Scientist: The target is an HPt domain-containing protein from Pirellulaceae, possibly just one domain of it, and the binder is a nanobody.

Target: MIKSKQLIPRFAEAISRLGGDEGLLREMAAITSADLPEVINETDQALCAGKSDQAASGLHKLKGMLSTFETGGATIEIEEMLSFARHREVAKAKTKFDHHRSEIDELVAEIALIATESFCGSGFQPALPIRFRKP

Starting nanobody: QVQLVQSGGGLVQAGGSLRLSCAASVRISRIFLMGWYRQAPGKQRELVADILLSRTPNYADSGKGRFTISRDNAKNTVYLQMNRLKPEDTAVYYCHAQRTPWSDEEAWGQGTQVTVSS

Folding the sequences together gives this model.
Amino acid sequence: MIKSKQLIPRFAEAISRLGGDEGLLREMAAITSADLPEVINETDQALCAGKSDQAASGLHKLKGMLSTFETGGATIEIEEMLSFARHREVAKAKTKFDHHRSEIDELVAEIALIATESFCGSGFQPALPIRFRKP
Amino acid sequence: QVQLVQSGGGLVQAGGSLRLSCAASVRISRIFLMGWYRQAPGKQRELVADILLSRTPNYADSGKGRFTISRDNAKNTVYLQMNRLKPEDTAVYYCHAQRTPWSDEEAWGQGTQVTVSS
């Protein structure tokens, strides 16, 4: 709602990296926001299970996804978590992940706000469902 | 998994035009990169054109200036308009989608033959 106009200044640097294309940022937010919950859940599960390689893979993906929108703050903390996971210090990575989880969740929510307004502004509706077959 | 269904193609004389269509099983506004590849007999599959979301088209040199890629989100379809066709454009054309930049999730259409007679 009104918050997404206030969020555009937060993402001004990301817009600049995209050549000033705010619309592209909103389209990227839609794709990113759709995948973020699963990536976070899988990363958390790997961290909980002590699975170094899976945790590192998840953290690397999470960092890449969020870095599209912001290169400081939470993404710096994720880089440190990734370093711990790569050195097989998964417990330290988990502790740091839990410590910064609310900061990550806040960024995820702000990305979702951009995506939601992009969909509302685009006018796309599920008016004509496409038939699908199971693979 | 994204499924892609192609239409268009066929036989056309040199200098003619064709438009290829590719419909997706999910909303194409949720697909990061869509494009067209082609494969002539005895050659490797090669990029013809792609488009990042609804913004940034990219063209291989072989079709630059003659081919136009576009997304129509309302019709959930990607198009390749091919003008001034040459016999060397003869190939099977494949629609391609990469759903996200952070995974290897991709899909290919079934392919359509384009034959350009001299």

Where is the site?

Colleague: Mostly on the target's helices, where acidic Glu27 and Asp35 lie alongside hydrophobic Leu24, Met28 and Ile31, with Asp21 in a nearby loop. All structures and outcomes here are computed predictions, not measurements. Numbering is sequential along each chain and follows no antibody scheme.

Scientist: What does changing phenylalanine 32 to valine in CDR1 do?

Colleague: Predicted affinity is far lower than for the starting design. The binder's Phe32 rests against target Met28, and the mutant cannot be placed reliably. Valine is probably too short to cover that hydrophobic surface.

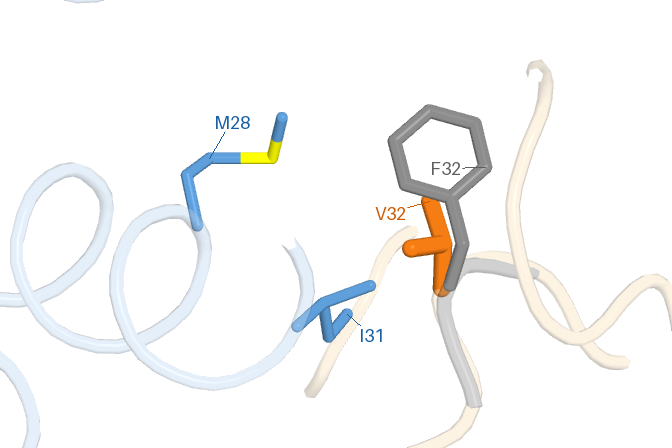
Phenylalanine 32 to valine on the earlier pose, with the old side chain gray, the new one orange, and target Met28 and Ile31 blue. In every panel, a dashed line is a polar contact in that particular model; a bond that most other predictions lack is treated as absent in the text.

Scientist: And leucine 53 to isoleucine, in CDR2?

Colleague: The modelled interface deteriorates sharply. Leucine fits against target Glu27, Met28 and Ile31, whereas isoleucine yields no dependable pose. Both are hydrophobic and equal in size, so the position of the branch seems to matter.

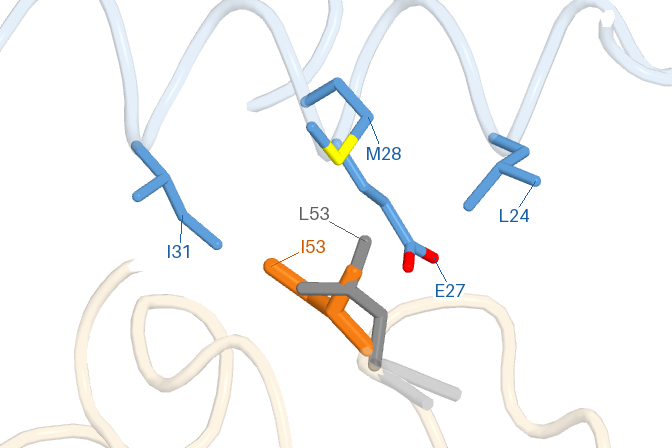
Leucine 53 to isoleucine on the earlier pose, with target Leu24, Glu27, Met28 and Ile31.

Scientist: What about valine 26 to leucine in CDR1, with arginine 99 to phenylalanine in CDR3?

Colleague: Predicted affinity is much lower, and the pose becomes uncertain. The binder's Val26 has no stable target contact, but its Arg99 forms a salt bridge with target Asp35. Losing that charge is a plausible cause, though the mutations cannot be separated.

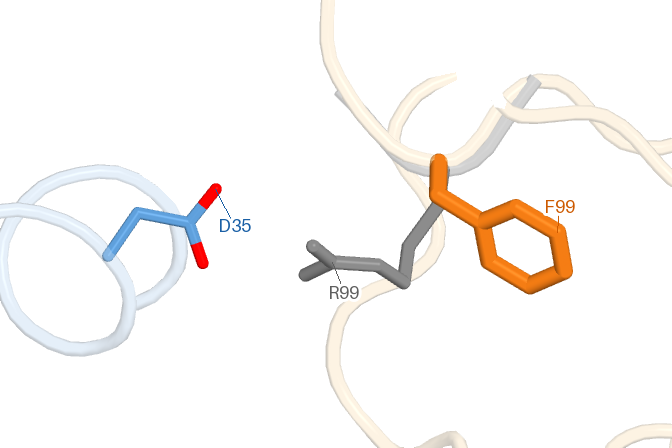
Arginine 99 to phenylalanine on the earlier pose, with target Asp35.

Scientist: Serine 54 to valine plus arginine 55 to phenylalanine, in CDR2?

Colleague: The modelled interface deteriorates greatly, leaving no trustworthy pose. The serine makes hydrogen bonds to target Glu27, including through the backbone, and the arginine forms salt bridges with Asp21 and Glu27. A hydrophobic pair presumably suits this acidic patch poorly.

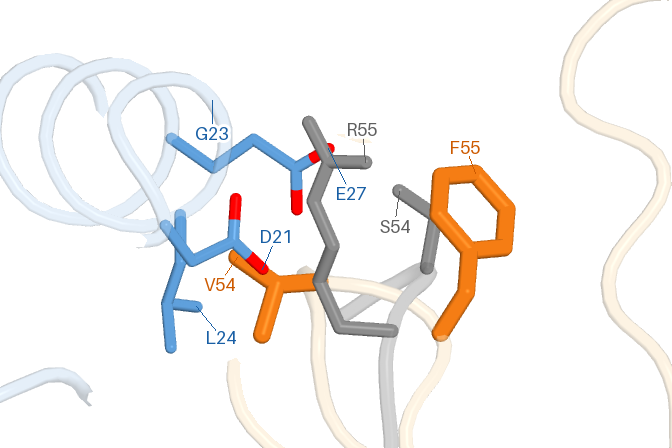
Serine 54 to valine and arginine 55 to phenylalanine on the earlier pose, with target Asp21, Leu24 and Glu27.

Scientist: How does arginine 27 to asparagine fare in CDR1?

Colleague: Predicted affinity is about the same, so the starting design remains the running best. The arginine leans on target Phe124, while asparagine finds no lasting partner in a shifted pose. That contact appears dispensable.

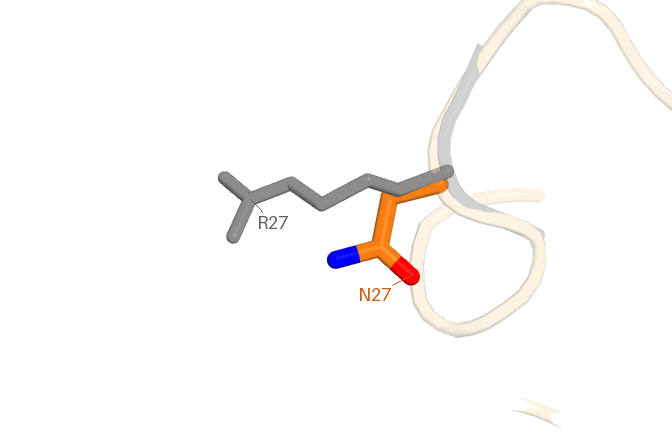
Arginine 27 to asparagine, with no target residue close enough to draw.

Scientist: And arginine 55 to lysine?

Colleague: Predicted affinity is lower. Lysine keeps the charge but loses the salt bridges to target Asp21 and Glu27 and the packing against Leu24. The pose moves, and binder Trp102 loses its hydrogen bond to target Asp35. Arginine's broad guanidinium group may span the acids better.

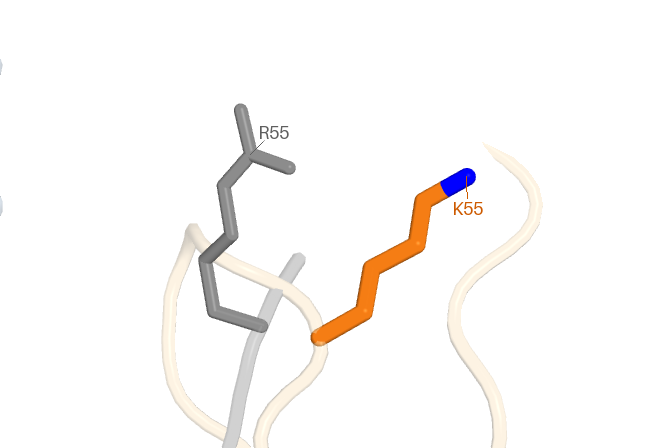
Arginine 55 to lysine, with no target residue near enough to show.

Scientist: What about arginine 99 to lysine?

Colleague: The modelled interface deteriorates. In place of the salt bridge to target Asp35, lysine only grazes Ile31, and the shifted binder again loses the Trp102 hydrogen bond. Positive charge alone seems insufficient.

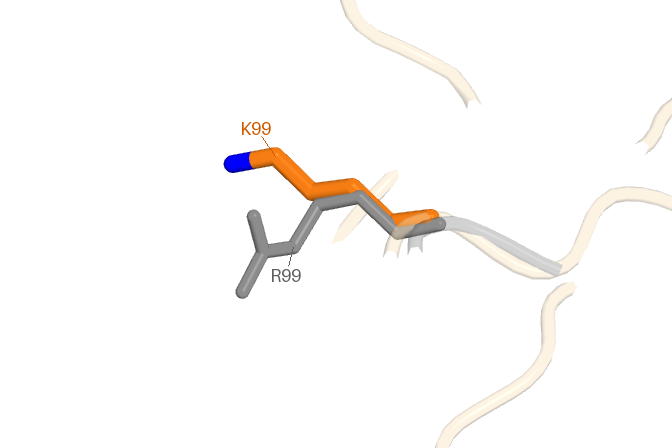
Arginine 99 to lysine, with no target residue within drawing range.

Scientist: Phenylalanine 32 to tyrosine?

Colleague: Predicted affinity is essentially unchanged, and the running best stays. The pose shifts, with tyrosine keeping target Met28 and adding Ile31 and Phe132. Set beside valine, this suggests that the large ring matters and a hydroxyl is tolerated.

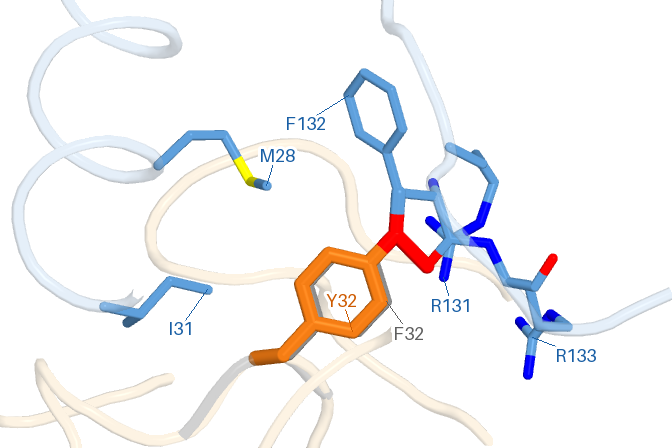
Phenylalanine 32 to tyrosine, with target Met28, Ile31 and Phe132.

Scientist: What happens with serine 54 to threonine?

Colleague: Predicted affinity is far lower. Serine hydrogen-bonds to target Glu27, yet threonine gives no reliable pose despite keeping a hydroxyl. Its extra methyl may crowd the site or disturb the loop.

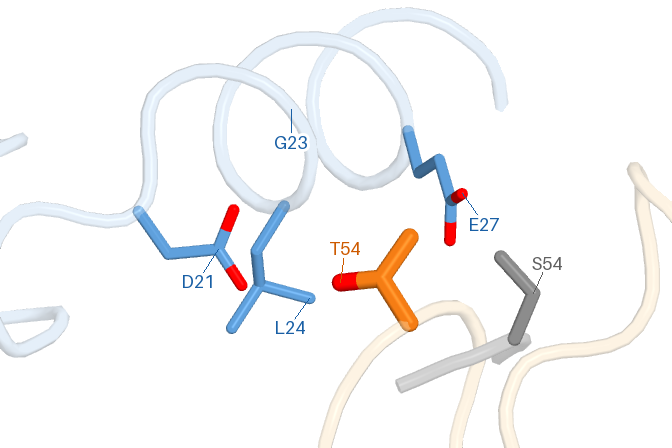
Serine 54 to threonine on the earlier pose, with target Asp21, Gly23, Leu24 and Glu27.

Scientist: And leucine 33 to isoleucine, in CDR1?

Colleague: The modelled interface improves, making this mutant the running best. Leucine has no consistent contact, whereas isoleucine lies against target Arg133 in a shifted pose. Binder Asp50 gains a salt bridge to Arg133, and binder Phe32 and Leu52 meet target Phe132 and Leu128, respectively. The gain may come from engaging this C-terminal stretch.

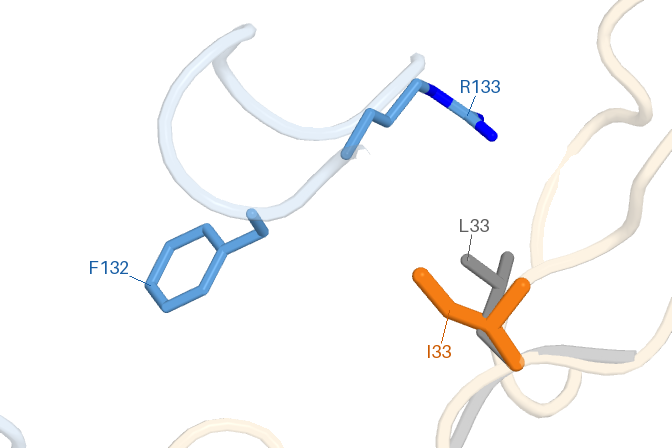
Leucine 33 to isoleucine, with target Phe132 and Arg133.

Scientist: With Ile33 kept, what of asparagine 58 to glycine in CDR2 and arginine 99 to isoleucine?

Colleague: The modelled interface deteriorates severely. The asparagine only brushes target Arg133, and glycine only brushes Leu128 and Pro129. Isoleucine trades the Asp35 salt bridge for a faint touch on target Ile31, and binder Asp50 loses its bridge as the pose moves. The lost charge pairs may explain it, but neither mutation is isolated.

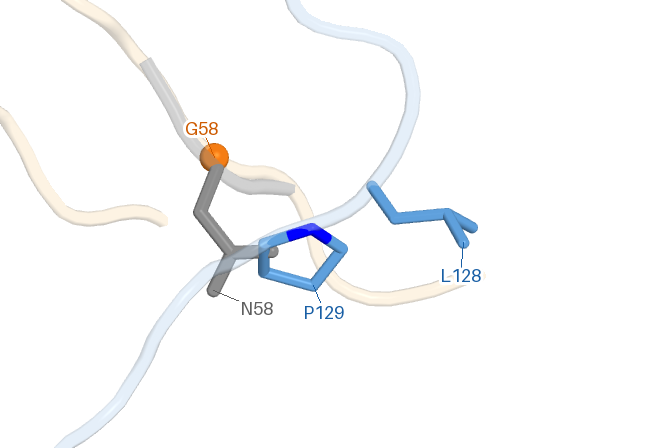
Asparagine 58 to glycine, with target Leu128 and Pro129.

Scientist: Serine 54 to asparagine?

Colleague: Predicted affinity is much lower. Asparagine is polar, but no convincing pose emerges to replace serine's hydrogen bonding with target Glu27. Like valine and threonine, it is larger than serine, so space may be limiting.

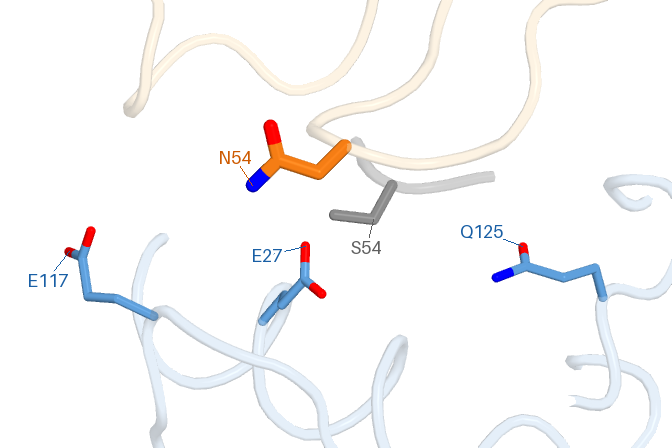
Serine 54 to asparagine, with target Glu27, Glu117 and Gln125.

Scientist: How about leucine 52 to arginine, in CDR2?

Colleague: That mutant has far lower predicted affinity. Leucine sits against target Leu128, while arginine holds no steady contact. The pose shifts, separating binder Phe32 from target Phe132 and breaking the Asp50 bridge to target Arg133. A long, charged side chain probably suits this hydrophobic spot poorly.

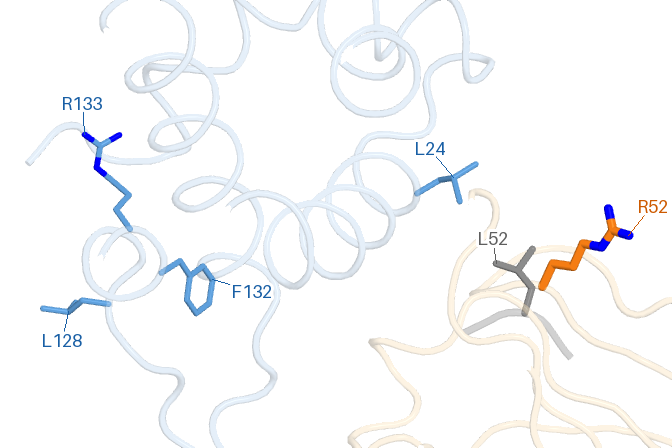
Leucine 52 to arginine, with target Leu24, Leu128, Phe132 and Arg133.

Scientist: And threonine 56 to alanine in CDR2, with serine 103 to glycine in CDR3?

Colleague: Predicted affinity is higher, and both mutations join the running best. Alanine gives up threonine's hydrogen bond to the backbone of target Gln125. Glycine skims target Lys134, where serine had no regular partner. Binder Phe32 and Pro101 gain packing against target Met28, although Trp102 loses its Asp35 hydrogen bond and Ile31 contact. These mixed changes do not clearly explain the gain, and neither mutation can take sole credit.

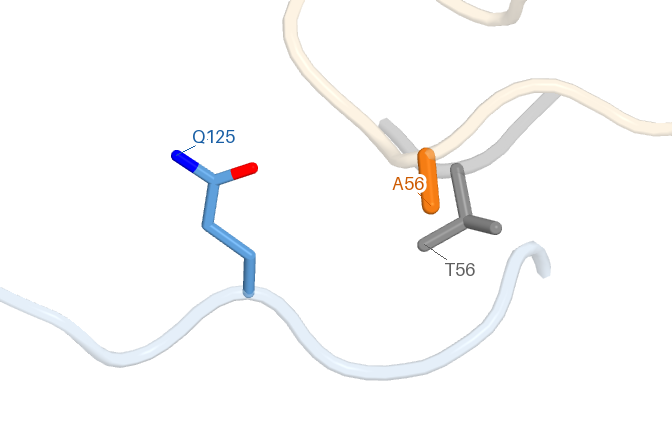
Threonine 56 to alanine, with target Gln125.

Scientist: What about phenylalanine 32 to histidine with asparagine 58 to tryptophan?

Colleague: The modelled interface deteriorates greatly. In the running best, the phenylalanine touches target Met28, Ile31 and Phe132, and the asparagine rests on Arg133. The mutant has no credible placement. A more polar ring at 32, added bulk at 58, or both could be responsible.

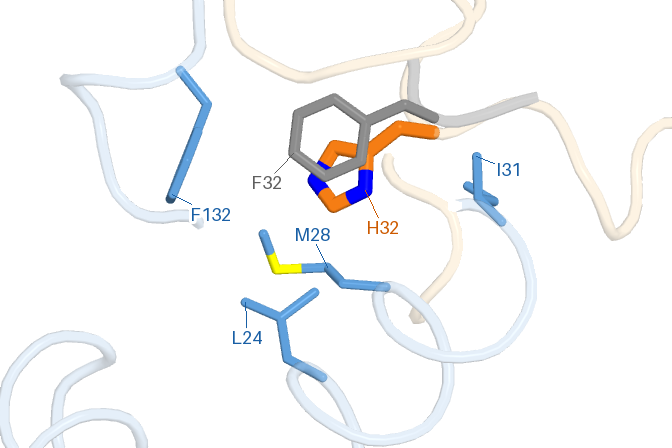
Phenylalanine 32 to histidine on the earlier pose, with target Leu24, Met28, Ile31 and Phe132.

Scientist: Proline 101 to phenylalanine, in CDR3?

Colleague: The modelled interface improves, and this becomes the running best. Proline contacts target Met28 and Ile31, while phenylalanine keeps Met28 and reaches Thr68, plausibly covering more of the helical surface. Binder Arg27 gains a salt bridge and Ser29 a hydrogen bond, both to target Glu117, though binder Asp104 loses its bridge to target Lys61.

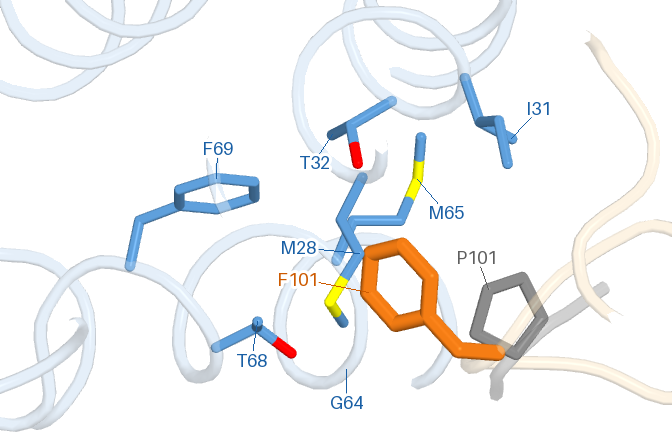
Proline 101 to phenylalanine, with target Met28, Ile31, Met65, Thr68 and Phe69.

Scientist: And arginine 30 to asparagine, in CDR1?

Colleague: Predicted affinity is lower. The arginine lightly touches target Ala30, Ile31, Ala34 and Glu117, and asparagine grazes only Ile31. Neighbouring binder Arg27 and Ser29 lose their hold on Glu117, which may outweigh new contacts elsewhere with target Phe132 and Lys134.

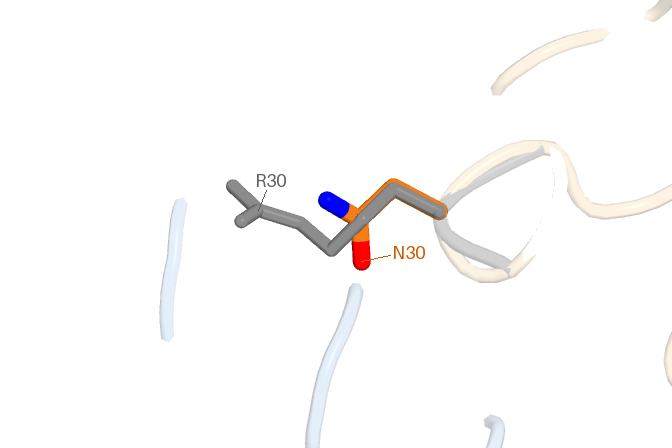
Arginine 30 to asparagine, with no target residue close enough to appear.

Scientist: What does arginine 55 to tyrosine do?

Colleague: Predicted affinity is far lower, with no well-defined pose. Neutral tyrosine cannot reproduce arginine's salt bridges to target Asp21 and Glu27. Since lysine also falls short, both charge and shape probably count.

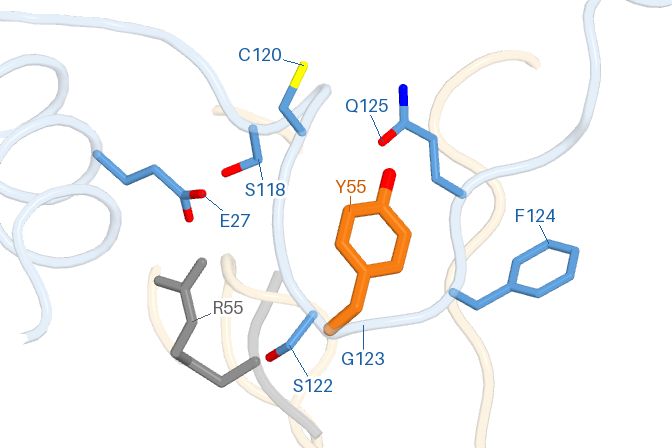
Arginine 55 to tyrosine on the earlier pose, with target Glu27, Ser118, Phe124 and Gln125.

Scientist: Which design is best overall?

Colleague: The one combining leucine 33 to isoleucine, threonine 56 to alanine, serine 103 to glycine and proline 101 to phenylalanine. Its predicted affinity is far higher than the starting design's, and its interface is modelled with confidence.

Final nanobody: QVQLVQSGGGLVQAGGSLRLSCAASVRISRIFIMGWYRQAPGKQRELVADILLSRAPNYADSGKGRFTISRDNAKNTVYLQMNRLKPEDTAVYYCHAQRTFWGDEEAWGQGTQVTVSS

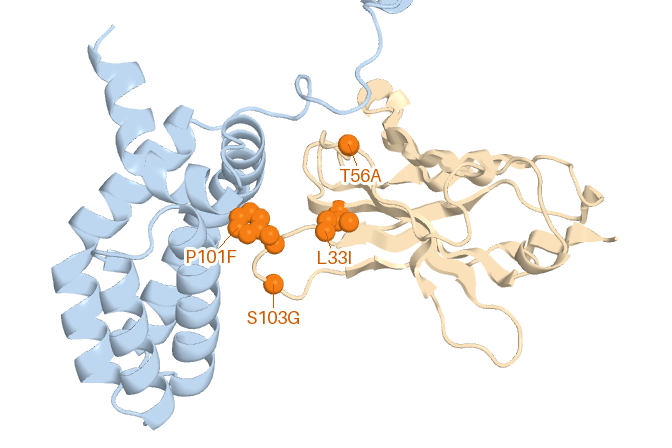
The final complex, with the target pale blue, the binder pale orange and the side chains that differ from the start as orange spheres.

Scientist: So what does this target want from a binder?

Colleague: The predictions favor hydrophobic cover over target Met28 and Ile31, flanked by well-fitted partners for the acids. The cover comes from a large aromatic ring at binder position 32, leucine at 53 and phenylalanine at 101. Binder Trp102 also packs broadly, from target Ile31 to Met65, though no mutant tests it.

For the acids, they favor arginine at 55 facing target Asp21 and Glu27, a small serine at 54 bonding to Glu27, and arginine at 99 facing Asp35. In support, they prefer the binder's Arg30, Ile33 and Leu52, and Ala56 with Gly103 as a pair.

They argue against shrinking position 32, enlarging 54, putting arginine at 52 or replacing the arginines at 55 and 99. Even conservative swaps, such as lysine for either arginine or isoleucine at 53, lower predicted affinity.